Biochemist: The target is a bacterial Cupin 2 conserved barrel domain protein: MEVKVIKTFKEAKQIWLGLEQEGHRRKVFRAVDEEQIGAKNMVAGVTIFEPGERCAAHSHPGSEEIDFVISGGCLAIDVTNNKQIRMEKNDFMWIPDGVEHIHYNDTEEPLVLLWCYAPPGQLPTK

The starting nanobody, numbered sequentially along its chain, is: QVQLQESGGGLVQAGGSLRLSCAASGNPFALTNAGWYRQAPGKEREFVAAIVRNDVTNYADSVKGRFTISRDNAKNTVYLQMNSLKPEDTAVYYCASFTNGYWGQGTQVTVSS

Structural biologist: All structures and binding effects here are model predictions, so experiments might show something different.

Biochemist: The first candidate changes Gly101 to Asn in the binder's CDR3, where the glycine just grazes target Asn82. Where does it stand against the parent, our best design so far?

Structural biologist: Far behind in predicted binding, with no reliable placement on the target. There may be little room for a side chain here, or the loop may need glycine's backbone freedom.

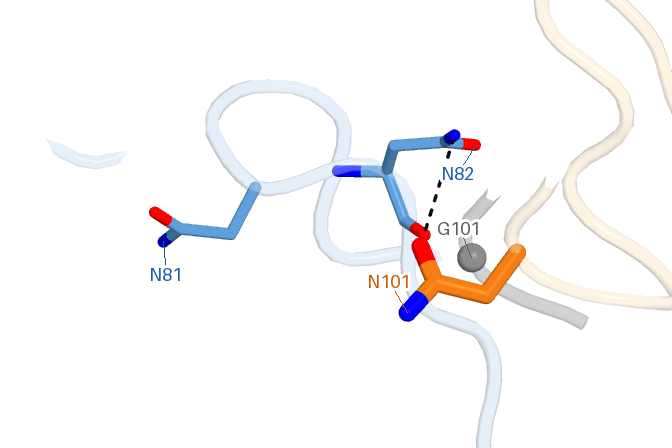
Gly101 to Asn near target Asn81 and Asn82, with the old side chain gray, the new one orange and target residues blue. Here and below, any dashes link polar atoms that lie close in one sampled model; the discussion ignores those that don't recur across predictions.

Biochemist: Would Gly101 to Ser, at that same light contact, hold the target more firmly?

Structural biologist: No, the predicted hold is much weaker, and the position is again uncertain. Even a small side chain seems unwelcome, so Gly101 stays.

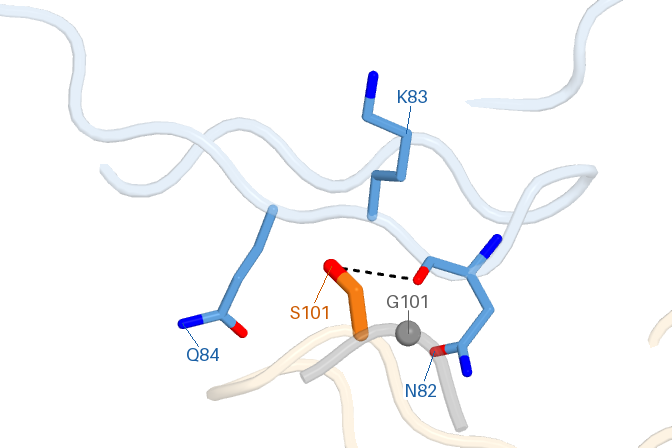
Gly101 to Ser beside target Asn82, Lys83 and Gln84.

Biochemist: In the binder's CDR2, Val52 rests against Leu75 and Tyr104 on the target's strands. How does Val52 to Gly rank?

Structural biologist: Far below the parent in predicted binding, with no convincing complex. Removing the side chain probably leaves a hydrophobic patch uncovered and may loosen the loop.

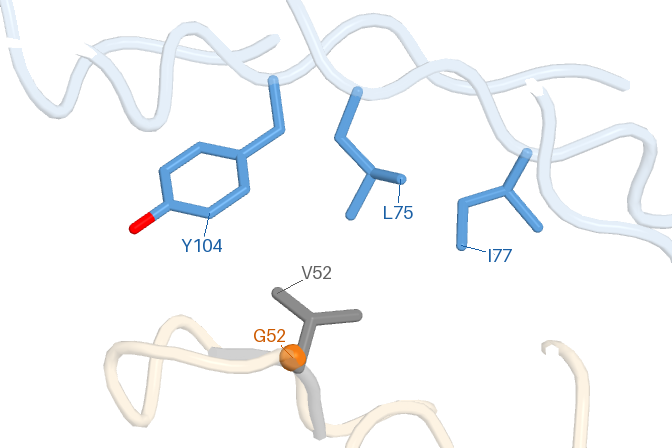
Val52 to Gly, superimposed on the parent's pose, with target Leu75, Ile77 and Tyr104.

Biochemist: Binder Asn58, also in CDR2, hydrogen-bonds to the backbone of target Cys55 and Ala57 and touches target Ala56 and Ile102. What happens with Asn58 to Phe?

Structural biologist: Predicted binding improves greatly, and this candidate becomes the parent. The ring gives up those hydrogen bonds and lies against target Arg54 and Ile102, while binder Lys64 stops packing against target Gln21. Arginine's long side chain and isoleucine both offer surface for an aromatic ring, and covering it probably outweighs the lost polar contacts.

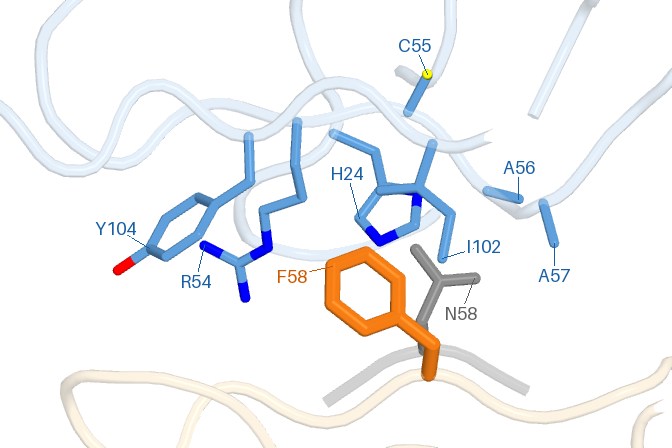
Asn58 to Phe among target His24, Arg54, Cys55, Ala56, Ala57, Ile102 and Tyr104.

Biochemist: Thr99 in the binder's CDR3 only brushes target Gln84. After Thr99 to Ile, is binding tighter or looser?

Structural biologist: Apparently neither; the prediction is about the same, so we keep Thr99. Isoleucine makes equally little contact. Binder Phe98 now leans on Gln84, and the backbone hydrogen bond to target Asn82 passes from Phe98 to binder Gly101, which looks like an even trade.

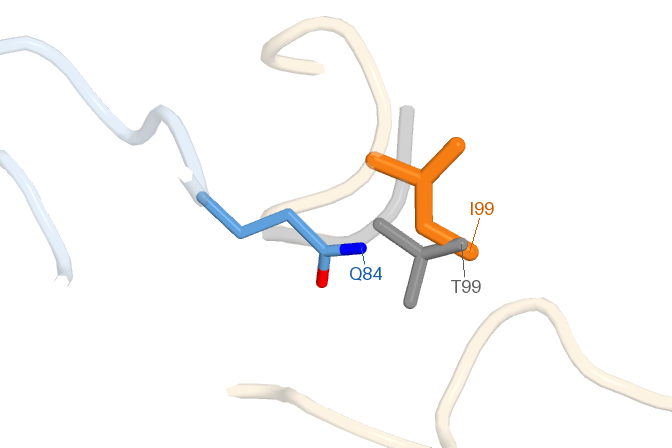
Thr99 to Ile next to target Gln84.

Biochemist: Where does Phe58 to Gly stand, given that the binder's ring sits on target Arg54 and Ile102?

Structural biologist: Far behind the parent in computed binding, with no trustworthy arrangement of the pair. Glycine offers neither the ring's surface nor asparagine's side-chain hydrogen bonds, which likely explains it.

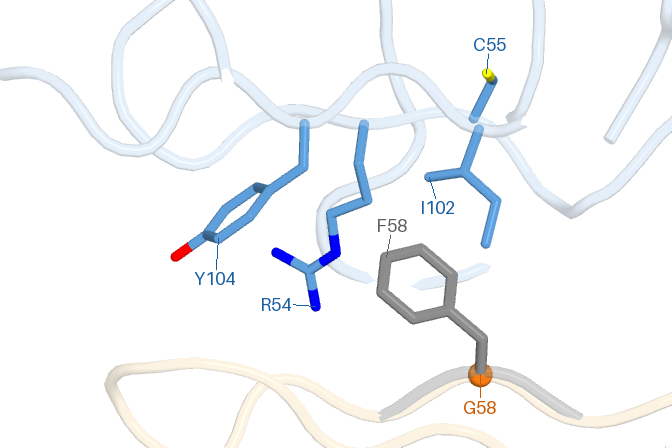
Phe58 to Gly, overlaid on the parent's pose, with target Arg54, Cys55, Ile102 and Tyr104.

Biochemist: Val56 in the binder's CDR2 nestles against target Arg54 and Tyr104. Would Val56 to Leu give a firmer grip?

Structural biologist: No, the predicted grip is far weaker, and the binder has no dependable placement. Leucine is also hydrophobic, but it is longer and branches farther from the backbone, so shape may be what matters.

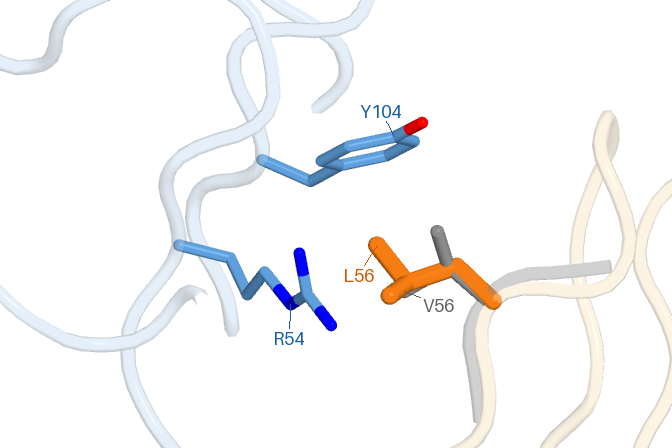
Val56 to Leu, superimposed on the parent's pose, with target Arg54 and Tyr104.

Biochemist: Binder Tyr102, in CDR3, hydrogen-bonds to target Asn82 through its own backbone. How does Tyr102 to Ser rank?

Structural biologist: Above the parent in predicted binding, so Ser102 is carried forward alongside Phe58. Serine keeps the same backbone bond, which needs no ring. The contacts don't explain the gain, though a smaller side chain might let the loop settle more easily.

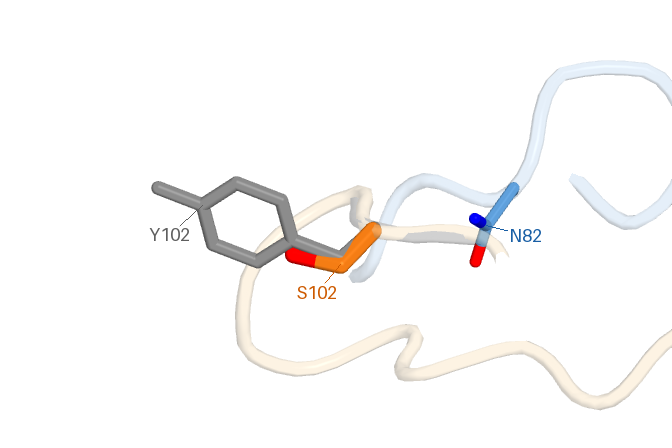
Tyr102 to Ser beside target Asn82.

Biochemist: Ser97 in the binder's CDR3 makes only glancing contact with target Asn82. What happens if we go with Ser97 to Trp?

Structural biologist: Predicted binding gets much weaker, and no credible complex emerges. Such a bulky ring at the base of the loop could displace neighboring Phe98, which contacts target Ile77, Asn82 and Gln84.

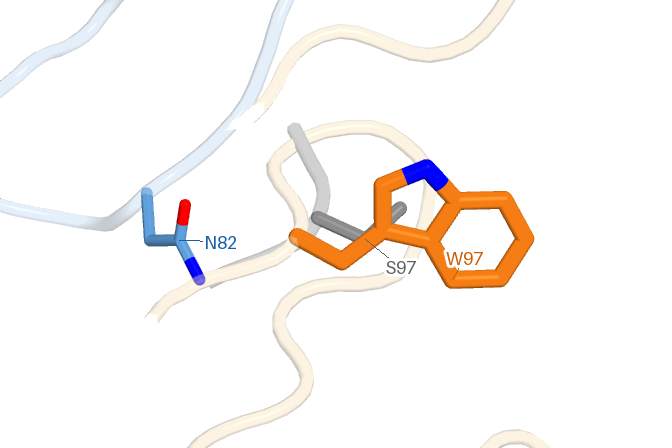
Ser97 to Trp near target Asn82.

Biochemist: Take binder Phe58 to Met, at the contact with target Arg54 and Ile102. Does it bind more or less tightly?

Structural biologist: Less tightly, the prediction suggests. Methionine reaches both residues, and binder Asp61 gains packing against target Lys126. A flexible chain probably covers the patch less well than a flat, rigid ring.

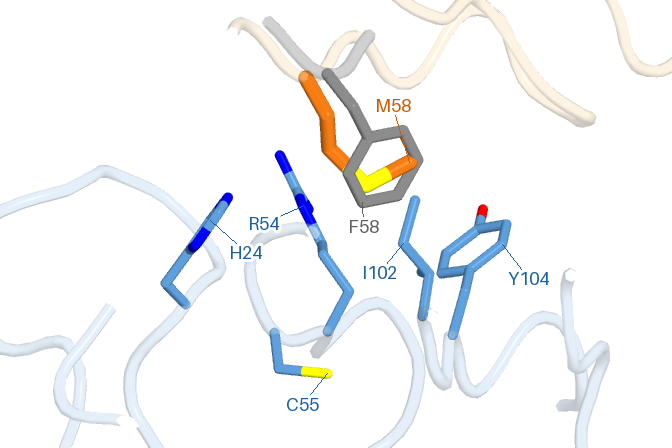
Phe58 to Met among target His24, Arg54, Cys55, Ile102 and Tyr104.

Biochemist: And where does Phe58 to Leu, on that same patch, stand against the parent?

Structural biologist: Far behind in modelled binding. Leucine keeps target Ile102 but loses target Arg54. Since methionine reaches both and costs less, spanning the two seems to matter more than simply being hydrophobic.

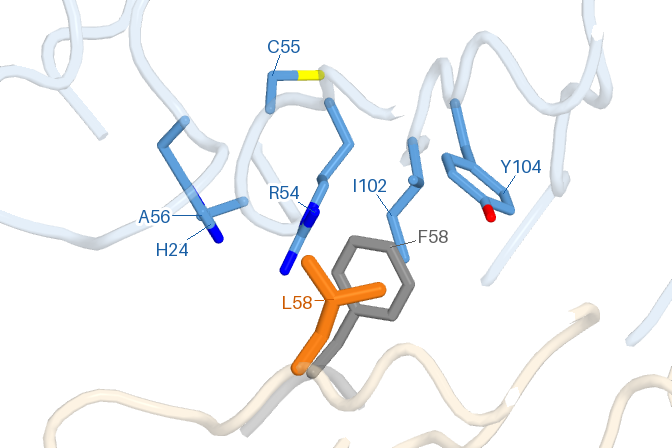
Phe58 to Leu among target His24, Arg54, Cys55, Ala56, Ile102 and Tyr104.

Biochemist: Asn33 in the binder's CDR1 hydrogen-bonds to target Gln84. Would Asn33 to Val hold on more firmly?

Structural biologist: No, much less firmly, as computed. Valine touches Gln84, but its side chain cannot hydrogen-bond. Binder Arg53 and Asn54 also lose their hydrogen bonds to target Tyr104, and Arg53 stops packing against target Asp106, although binder Phe58 gains contact with Tyr104. The asparagine may help keep CDR2 aligned as well as supplying its own bond.

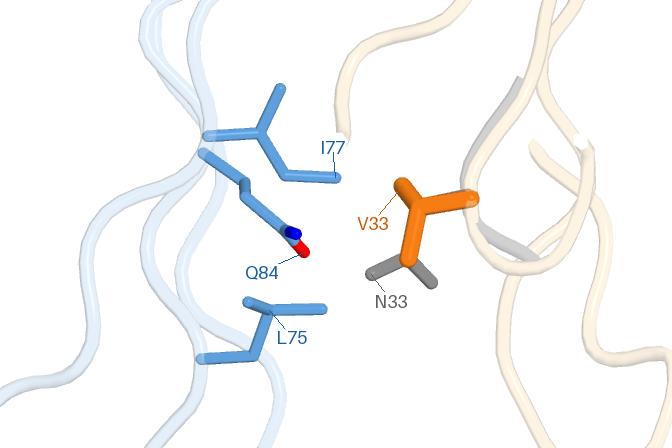
Asn33 to Val with target Leu75, Ile77 and Gln84.

Biochemist: How does Val56 to Tyr rank, at the binder's contact with target Arg54 and Tyr104?

Structural biologist: Far below the parent in predicted binding. Tyrosine keeps both contacts, and binder Arg53 gains a hydrogen bond to the backbone of target Asp106 while moving away from target Arg86. But binder Val52 loses target Leu75. The extra bulk may shift CDR2; together with the leucine result, that suggests this spot suits compact valine.

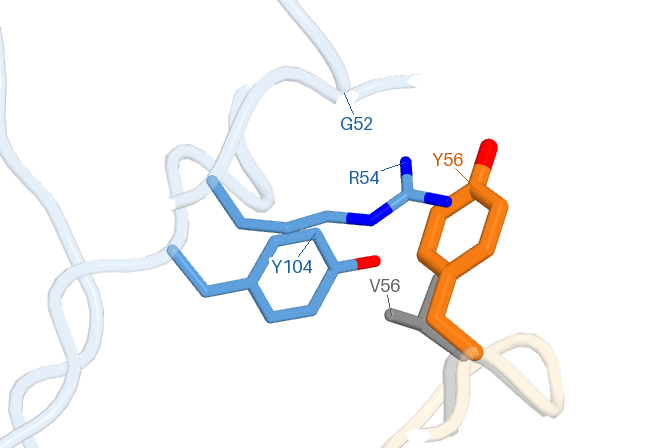
Val56 to Tyr with target Gly52, Arg54 and Tyr104.

Biochemist: What happens with binder Phe58 to Asn, replacing the ring against target Arg54 and Ile102 now that Ser102 is in place?

Structural biologist: Predicted binding falls sharply. Asparagine recovers its hydrogen bonds to the backbone of target Cys55 and Ala57 and touches target Ala56 and Ile102, while binder Asp61 gains packing against target Lys126. Those contacts apparently cannot replace the ring, whether the binder has tyrosine or serine at 102.

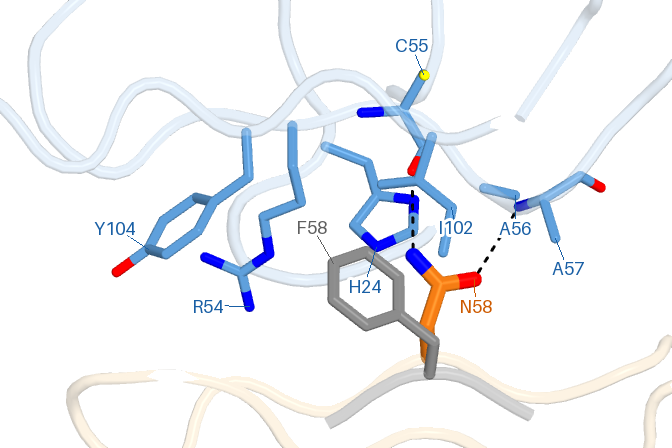
Phe58 to Asn among target His24, Arg54, Cys55, Ala56, Ala57, Ile102 and Tyr104.

Biochemist: After Asn33 to Phe, at the binder's hydrogen bond to target Gln84, is binding tighter or looser?

Structural biologist: Far looser, it seems from the prediction, and the binder's position is unresolved. Like valine, phenylalanine lacks the amide that pairs with glutamine, and its size may add crowding.

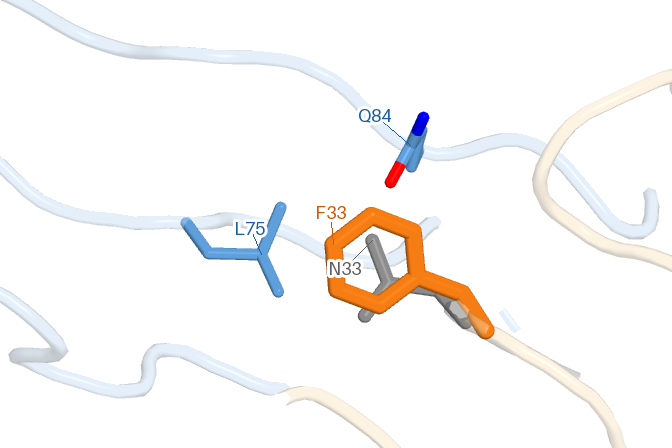
Asn33 to Phe near target Leu75 and Gln84.

Biochemist: Arg53 in the binder's CDR2 packs against target Asp106 and forms a salt bridge with it, but lies near the positive target Arg86. Its backbone hydrogen-bonds to target Tyr104. Where does Arg53 to Thr stand?

Structural biologist: About level with the parent in predicted binding, so Arg53 stays. Threonine keeps the backbone bond, and binder Thr99 gains a hydrogen bond to target Gln84. The salt bridge and the nearby like charge disappear together, and their effects may roughly cancel.

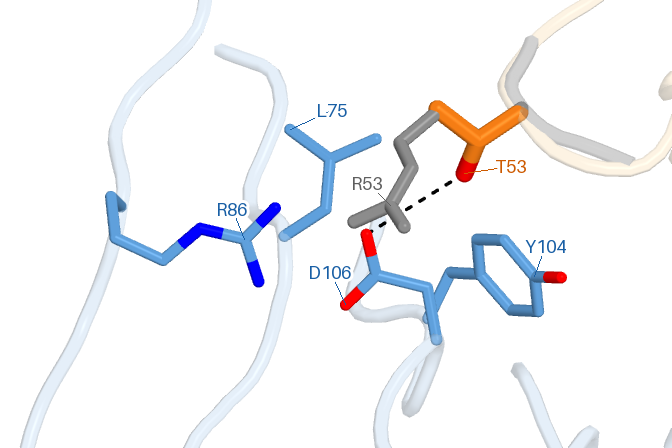
Arg53 to Thr with target Leu75, Arg86, Tyr104 and Asp106.

Biochemist: Which design comes out best overall?

Structural biologist: The one carrying Asn58 to Phe and Tyr102 to Ser. Its interface is confidently modelled, and it is predicted to bind far better than the starting nanobody. Its sequence is: QVQLQESGGGLVQAGGSLRLSCAASGNPFALTNAGWYRQAPGKEREFVAAIVRNDVTFYADSVKGRFTISRDNAKNTVYLQMNSLKPEDTAVYYCASFTNGSWGQGTQVTVSS

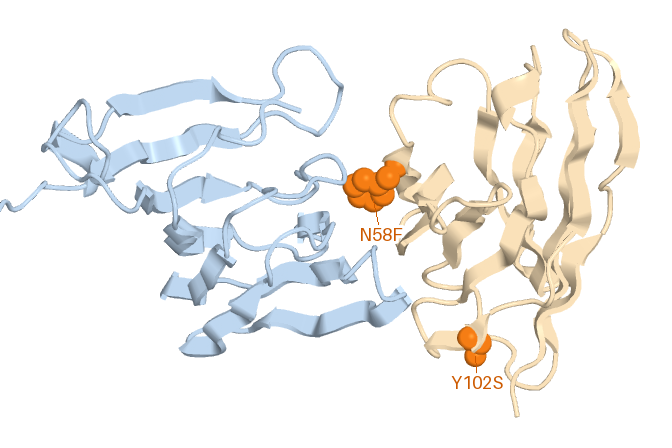
The whole final complex, with the target pale blue, the binder pale orange and the side chains that differ from the start as orange spheres.

Biochemist: So what does this target want from a binder?

Structural biologist: The predictions favor closely fitted hydrophobic side chains in CDR2. Binder position 58 does best with phenylalanine spanning target Arg54 and Ile102. Valine suits binder position 52, against target Leu75 and Tyr104, and binder position 56, against target Arg54 and Tyr104. In CDR1, they favor asparagine at 33 to hydrogen-bond with target Gln84.

In CDR3, they favor small residues: serine at 97 and 102 and glycine at 101, around a backbone that bonds to target Asn82 and Gln84. Binder positions 53 and 99 tolerate the alternatives tried.

Other contacts persist but have no direct test. Binder Phe98 covers target Ile77, and binder Asn54 bonds to target Tyr104. From the framework, Tyr37 and Phe47 meet target Val79, Trp103 meets target Asn82, Lys64 bonds to target Gln21, and Asp61 pairs with target Lys126.

In the binder, the predictions argue against stripping the side chain from 52, giving up the ring at 58, enlarging 56, 97 or 101, and putting a hydrophobic residue at 33.